The target is a YCII-related domain-containing protein from the Terrabacteria group.

Target sequence: MQFMLLAYDGTDEGALDRRLAAREAHIALGDKLVAEGHMLFGTAILDANERMIGSMIVLEYPSRAELDAWLKIEPYVVQDVWKTIEVKTVRVGPSFVGLHK

Starting minibinder sequence: GVERFRALWPGFSPESERILNRVVDMVRDGLEGASADDLAAIAPIATTAVKYVLKKATPEERRKLERFLDYLQRELGEAVEERLRAAAQ

Predicted starting complex, target first:
């Protein structure tokens, strides 16, 4: 099953500091998940001034339960970077199948 | 176990308490059921989060966090080694 995660950071004065503090751990977990075939795409969402304000990530897991298990260890969840999270079930378009093999 | 550390969090900021409780949850779940590989991935995530809270801690908070960090580093390291040894048998 494929999922699209859409998440936004907080708007408080500490929000960017939390993201920067967690970023190395977030990237390290992401690298592992890409190698394992679980993370297909990852992006930072930018505002009009190109500041990072969120993330959009496409993932592949056998079930929503396994996606939720990932969220429990995700550094941007653990360190309170993402304040809102939406998950949609998706299907990657046929032109993009196999791009990460 | 790691759950007992929740008793130390009263007095921390709401942000710090949320982060620290998520670390407790993640480590508890990892120690109960994660593979050695997954537990090894959890360890740097847990310690990074505690070190972030530690950087802005009061002296009293620092003592509590250093106890927690020491526990995490030893317990997760020992648990990874134990799981690797068991898998080899």
């Amino acid at each position: 099953m494929q999922f699209m995660l859409l998440a936004y950071d907080g708007t408080d004065e500490g929000a960017l500091d939390r993201r920067l503090a967690a970023r190395e751990a977030h990237i390290a977990l992401g690298d592992k998940l890409v190698a394992e075939g679980h993370m297909l795409f990852g992006t930072a969402i930018l505002d009009a001034n190109e500041r990072m304000i969120g993330s959009m990530i496409v993932l592949e897991y056998p079930s929503r339960a396994e996606l939720d298990a990932w969220l429990k260890i995700e550094p941007y969840v653990v360190q309170d970077v993402w304040k809102t999270i939406e998950v949609k079930t998706v299907r990657v378009g046929p032109s993009f199948v196999g791009l990460h093999k | 176990g790691v759950e007992r550390f929740r008793a130390l969090w009263p007095g921390f900021s709401p942000e710090s308490e949320r982060i620290l409780n998520r670390v407790v949850d993640m480590v508890r779940d990892g120690l109960e059921g994660a593979s050695a590989d997954d537990l090894a991935a959890i360890a740097p995530i847990a310690t990074t989060a505690v070190k972030y809270v530690l950087k802005k801690a009061t002296p009293e908070e620092r003592r509590k966090l250093e106890r927690f960090l020491d526990y995490l580093q030893r317990e997760l390291g020992e648990a990874v080694e134990e799981r690797l040894r068991a898998a080899a048998q």

All structures and effects on binding are computed predictions, presumably reasonable but not measured.

## Trial 1

With R22K+M26D, the predicted complex seems far more loosely bound than the starting one. In binder helix 2, R22 hydrogen-bonds to the target's V77 backbone, lies against V78 and forms a salt bridge with D80, while M26 rests on target I73. The variant cannot be placed reliably. A carboxylate beside nonpolar I73 is plausibly costly, although the shorter lysine may also contribute.

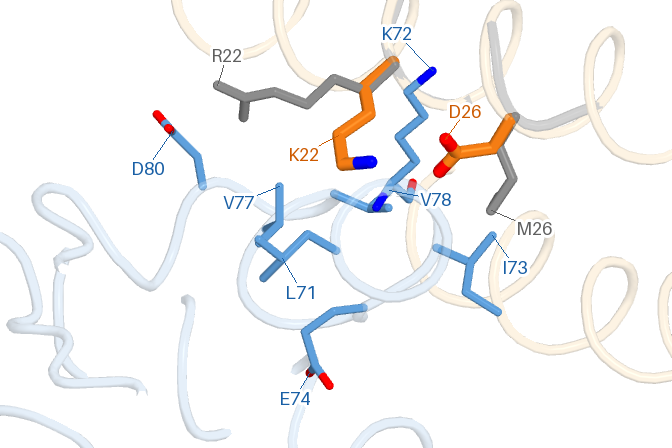
R22K+M26D overlaid on the starting pose, with old side chains gray, new ones orange and target residues, including I73, V78 and D80, blue. Throughout, dashed lines are the polar contacts of just the one model drawn; a bond that most other predictions lack is treated as absent in the text.

## Trial 2

Consider D29E+I45A. Relative to the starting design, predicted affinity is sharply lowered. Binder D29 only grazes target K72, whereas I45, in helix 3, sits against target L29 and P75. No dependable binding mode emerges, perhaps because alanine is too small to cover that hydrophobic surface.

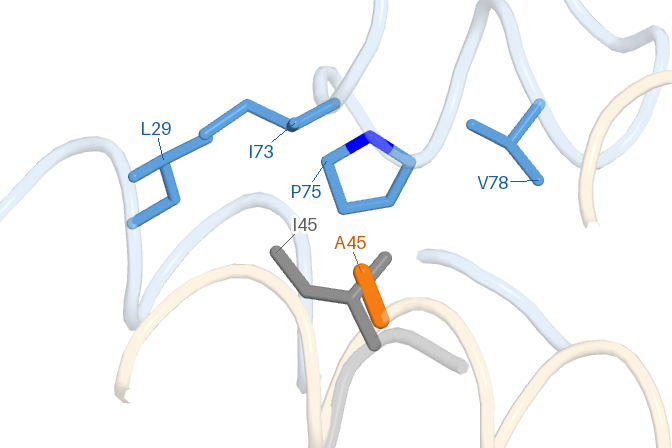
I45A beside target L29, I73, P75 and V78.

## Trial 3

Under T48S+L84K, the computed affinity hardly moves. Binder T48 skims target A21 and Q79, and serine in its place hydrogen-bonds to Q79. Position 84, in binder helix 4, makes no lasting target contact with either side chain. Neither change is kept.

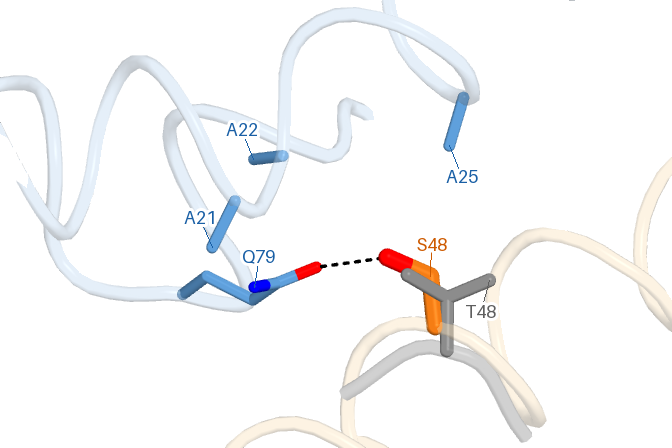
T48S near target A21, A25 and Q79.

## Trial 4

For M26I+A41I, the predicted effect on binding is favorable, and this variant becomes the working design. Binder positions 26 and 41 still meet target I73 and K32, respectively. Elsewhere, binder I19 gains contact with target D80, and binder D38 loses its salt bridge to K32. The branched isoleucines may fit these surfaces more closely, but their contributions cannot be separated.

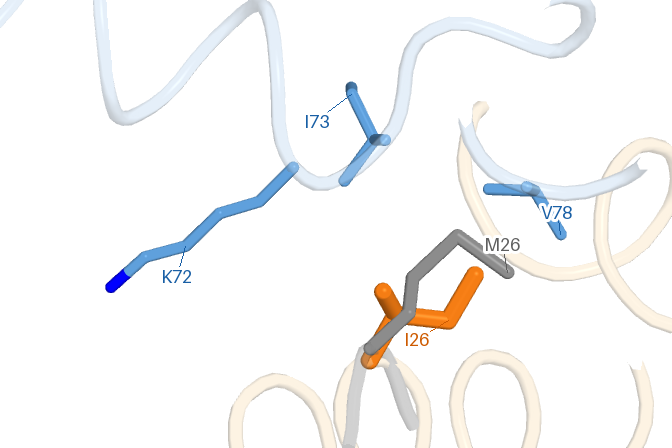
M26I with target K72, I73 and V78.

## Trial 5

E15L+I19K is predicted to render the binder much less sticky toward the target. In the working design, binder E15 forms a salt bridge with target R18, and binder I19 lies along target Q79 and D80. The variant gives up both an acid and a branched nonpolar side chain at these sites. Either loss could matter, but its placement is too uncertain to tell.

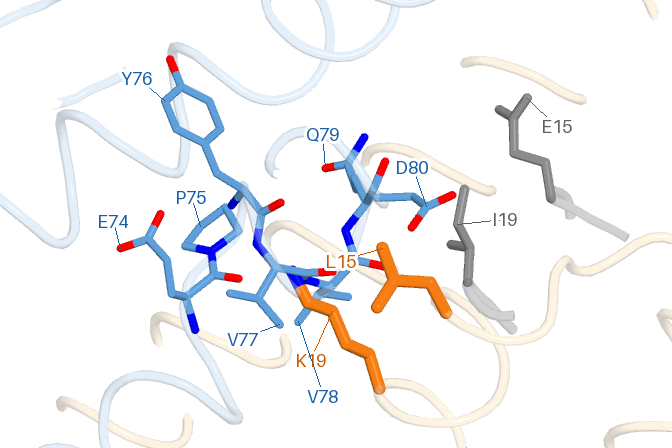
E15L+I19K overlaid on the working design's pose, near target V78, Q79 and D80.

## Trial 6

The E15R+I19R form is expected to grip the target far less tightly than the working design. Again, no reliable arrangement is found. Arginine at binder position 15 would turn attraction to target R18 into repulsion, and at 19 it may replace isoleucine's packing poorly.

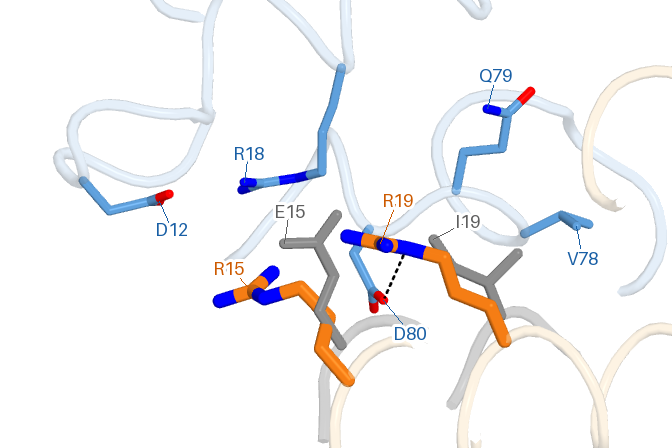
E15R+I19R near target R18, Q79 and D80.

## Trial 7

With I41W+T48M, the modelled complex seems more loosely bound. Tryptophan extends the contact of binder position 41 from target K32 to A28 and L29 as well. Binder M48 reaches target A25, whereas threonine only brushes A21 and Q79. These broader contacts do not explain the decline.

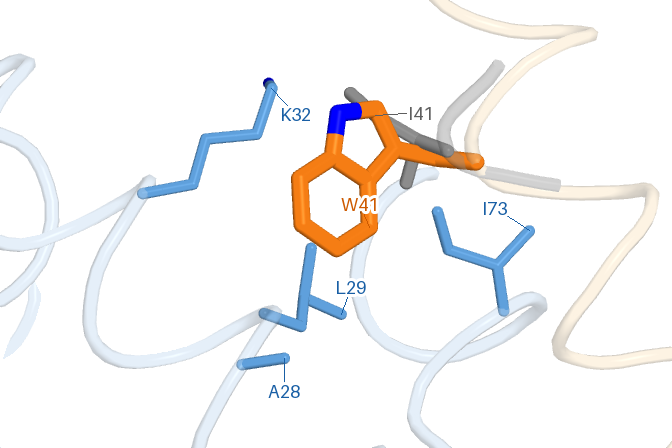
I41W beside target A28, L29 and K32.

## Trial 8

Consider P44L+T48S. Relative to the working design, predicted affinity is raised, and both changes are carried forward. Binder L44 leans on target A25, where proline has no stable contact, and binder S48 hydrogen-bonds to target Q79 and the A21 backbone. Leucine may add hydrophobic contact and regularize helix 3. Trial 3, which also includes T48S, hints that serine alone is insufficient, without isolating it.

Elsewhere, binder R22 gains a hydrogen bond to the target's V78 backbone, and binder D38 again pairs with target K32. Binder E15 leaves target R18 and lies near the like-charged D80, with which binder I19 loses contact.

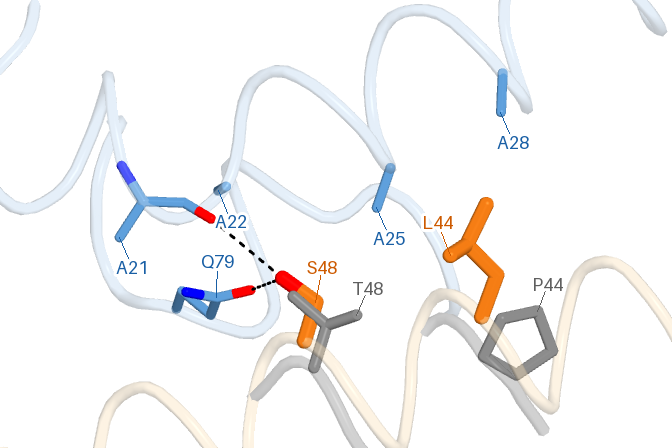
P44L+T48S with target A21, A25 and Q79.

## Trial 9

Under R22Y+Y52L, the computed affinity moves steeply downward. Binder Y22 contacts target K72 and V78 and hydrogen-bonds to the K72 backbone, but lacks arginine's bonds to D80 and the V77 and V78 backbone. At binder position 52, leucine meets target Q79 instead of R18 and A21. The new contacts apparently fail to compensate for the old.

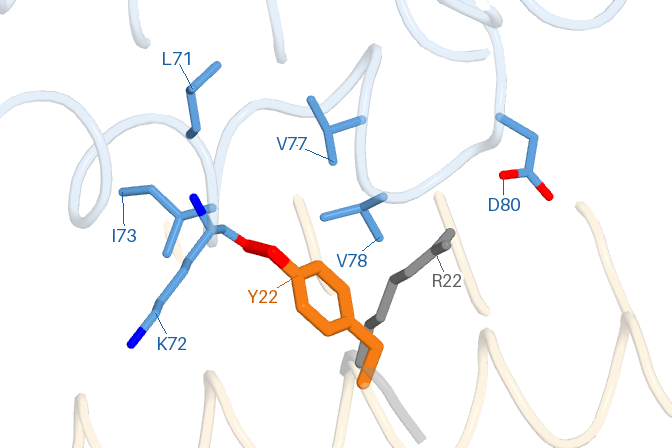
R22Y among target K72, V77, V78 and D80.

## Trial 10

For R22V+A49H, the predicted effect on binding is about neutral, and the working design stands. The binder shifts, and its V22 touches target I73 in place of arginine's polar network. Where binder A49 rests on target Q79, histidine hydrogen-bonds to Q79 and the I73 backbone and packs against P75 and V78. These gains may offset the loss of R22, which is evidently replaceable in this setting.

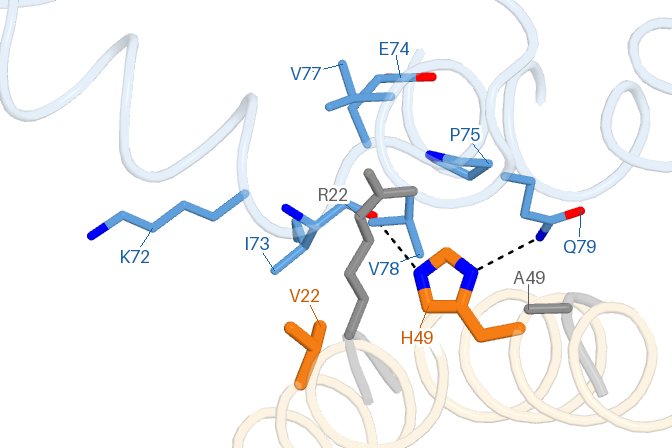
R22V+A49H with target I73, P75, V78 and Q79.

## Trial 11

I19R+L76K leaves the binder, as modelled, far less sticky toward the target. Binder R19 trades packing against target Q79 for a salt bridge with D80 and approaches the target's positive R18. The binder's own R18 loses its bridge to D80. Binder position 76 stays off the interface, although lysine there could disturb the packing of helix 4, so either change may be responsible.

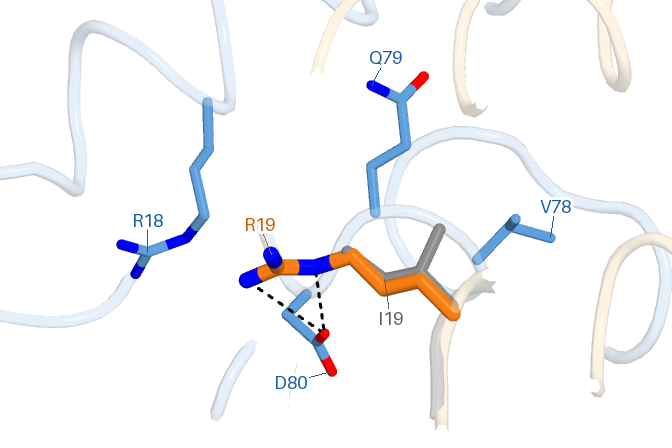
I19R near target R18, Q79 and D80.

## Trial 12

The I26V+D38E form is predicted to hold the target less tightly. Binder V26 still meets target I73, with a smaller side chain. Binder E38 keeps the negative charge but loses the salt bridge to target K32, and binder I41 also parts from K32. Side-chain length may therefore matter even where the chemistry is conserved.

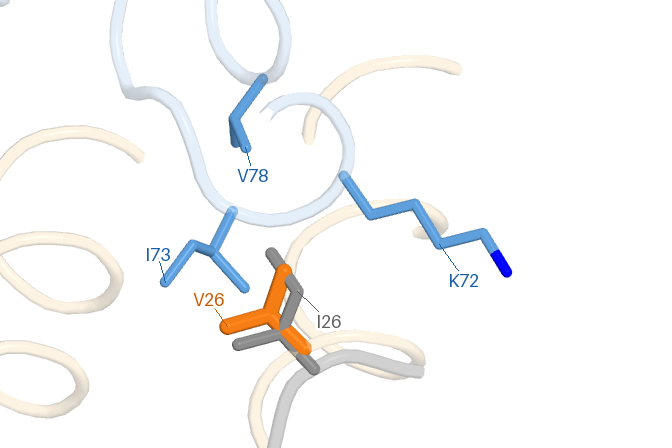
I26V beside target K72, I73 and V78.

## Trial 13

With E15S+G30A, the predicted complex seems more tightly bound, and both changes join the working design. Serine at binder position 15 removes a negative charge near target D80, which it only just reaches. Binder position 30 makes no persistent target contact before or after, but alanine may stabilize helix 2 better than glycine. Binder I42 also gains contact with target I73. Relief of repulsion and a steadier helix are both plausible causes.

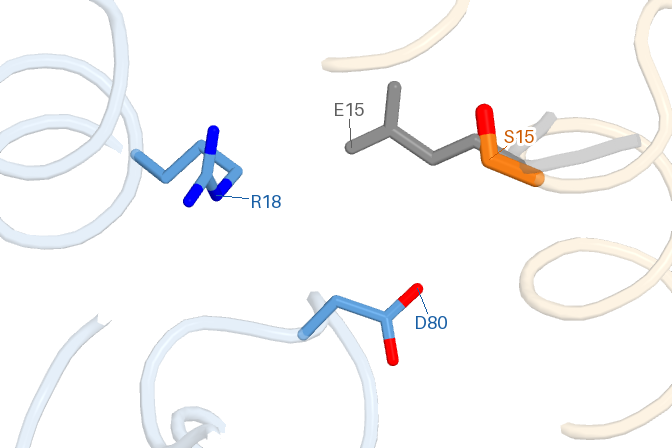
E15S with target R18 and D80.

## Trial 14

Consider R22A+I41W. Compared with the working design, expected affinity is greatly lowered. Binder A22 still touches target V78 but cannot supply arginine's hydrogen bonds or its bridge to D80. Binder W41 meets target A28, L29 and K32, just as isoleucine now does, while binder D38 loses its bridge to K32. Polar contacts thus appear to be lost with little in return.

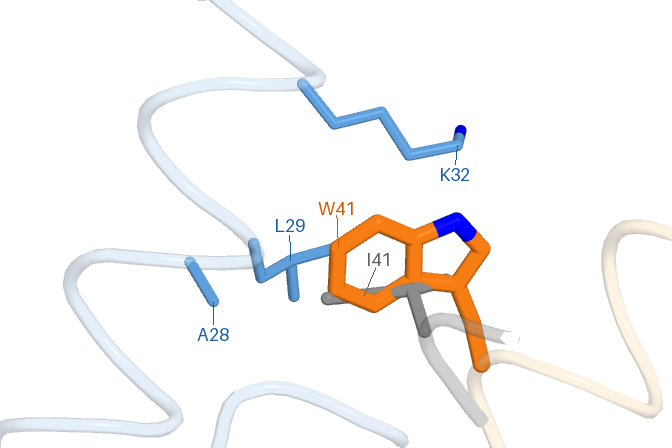
I41W against target A28, L29 and K32.

## Trial 15

Under I45L+A49S, the modelled affinity falls sharply. Leucine moves the contacts of binder position 45 from target I73 and P75 to P75 and V78, and binder I42 also loses I73. Binder S49, like alanine, touches and hydrogen-bonds to target Q79. Poorer coverage of I73 is a possible cause, although a cost from the more polar serine cannot be excluded.

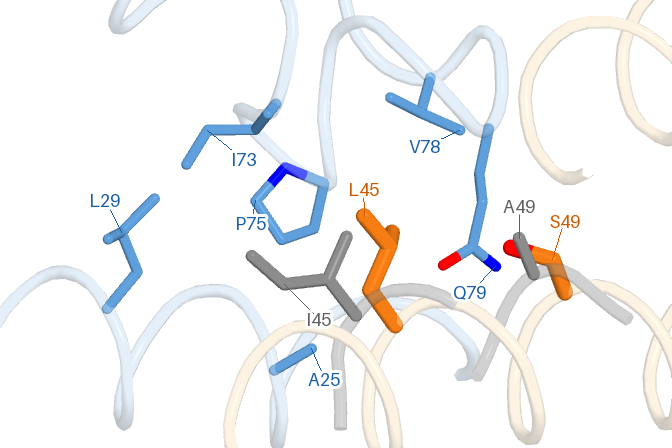
I45L+A49S with target I73, P75, V78 and Q79.

## Trial 16

For R22Y+D38Y, the binding prediction is strongly unfavorable. Binder Y22 lies against target K72, V77 and V78, without arginine's hydrogen bonds. Binder Y38 contacts target K32, E36 and I73 and hydrogen-bonds to E36. Both positions lose their salt bridges, and aromatic packing seems a poor substitute, even though binder D37 now pairs with target K32.

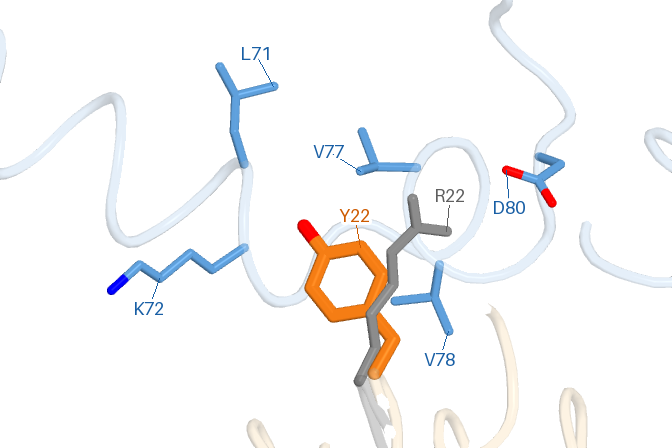
R22Y near target K72, V77, V78 and D80.

## Trial 17

R22H+I41S is expected to make the binder much less sticky toward the target. Binder H22 touches target V77 and V78 but forms neither the backbone hydrogen bonds nor the D80 salt bridge. Binder S41 scarcely reaches target K32 and gives up A28 and L29. Weakening both interface helices at once probably accounts for the drop.

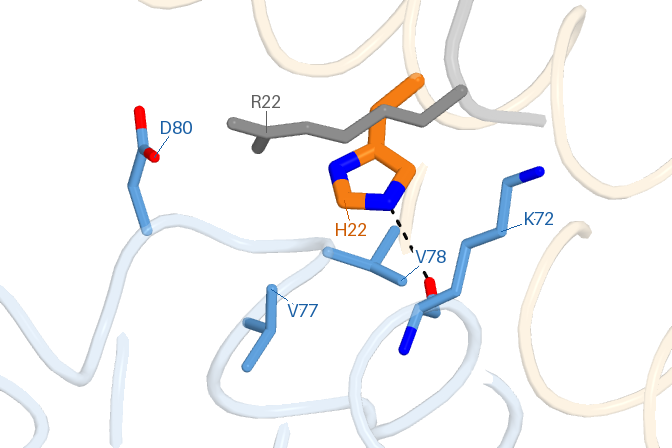
R22H beside target V77, V78 and D80.

## Final design

The best design overall is that of trial 13, carrying E15S+M26I+G30A+A41I+P44L+T48S. It is predicted to bind far better than the starting design, and its interface is modelled with confidence.

Final sequence: GVERFRALWPGFSPSSERILNRVVDIVRDALEGASADDLAIIALIATSAVKYVLKKATPEERRKLERFLDYLQRELGEAVEERLRAAAQ

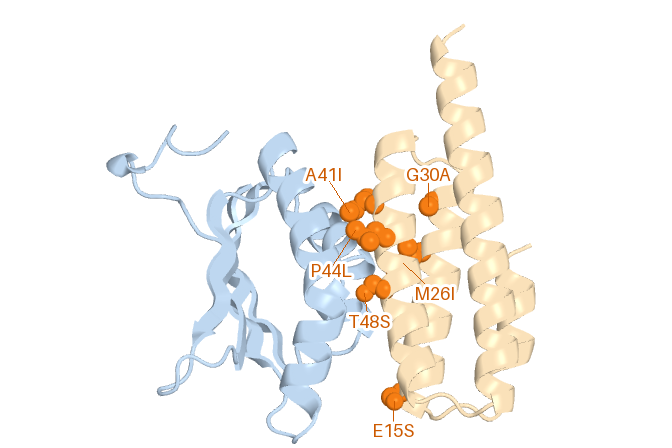
The final complex, with the target pale blue, the binder pale orange and side chains that differ from the start as orange spheres.

## What the target wants

Because the changes come in pairs, preferences at single positions are inferences. The predictions favor an aliphatic surface across binder helices 2 and 3: I26, I42 and I45 around target I73, with I45 also on P75, I41 against target A28, L29 and K32, and L44 on target A25. Binder I19 and A49 pack against target Q79, and binder Y52 against target R18 and A21.

Around this surface, they favor well-matched polar groups. Binder R18 and R22 pair with target D80, and R22 also bonds to the target's V77 and V78 backbone. Binder D38 pairs with target K32, and the small S48 hydrogen-bonds to target Q79. A neutral serine at binder position 15 is favored together with alanine at 30.

The predictions disfavor binders with a positive charge at 19, aspartate or valine at 26, glutamate or tyrosine at 38, tryptophan or serine at 41, or alanine or leucine at 45. Replacing R22 is tolerated only in R22V+A49H, where the binder shifts and finds other hydrogen bonds.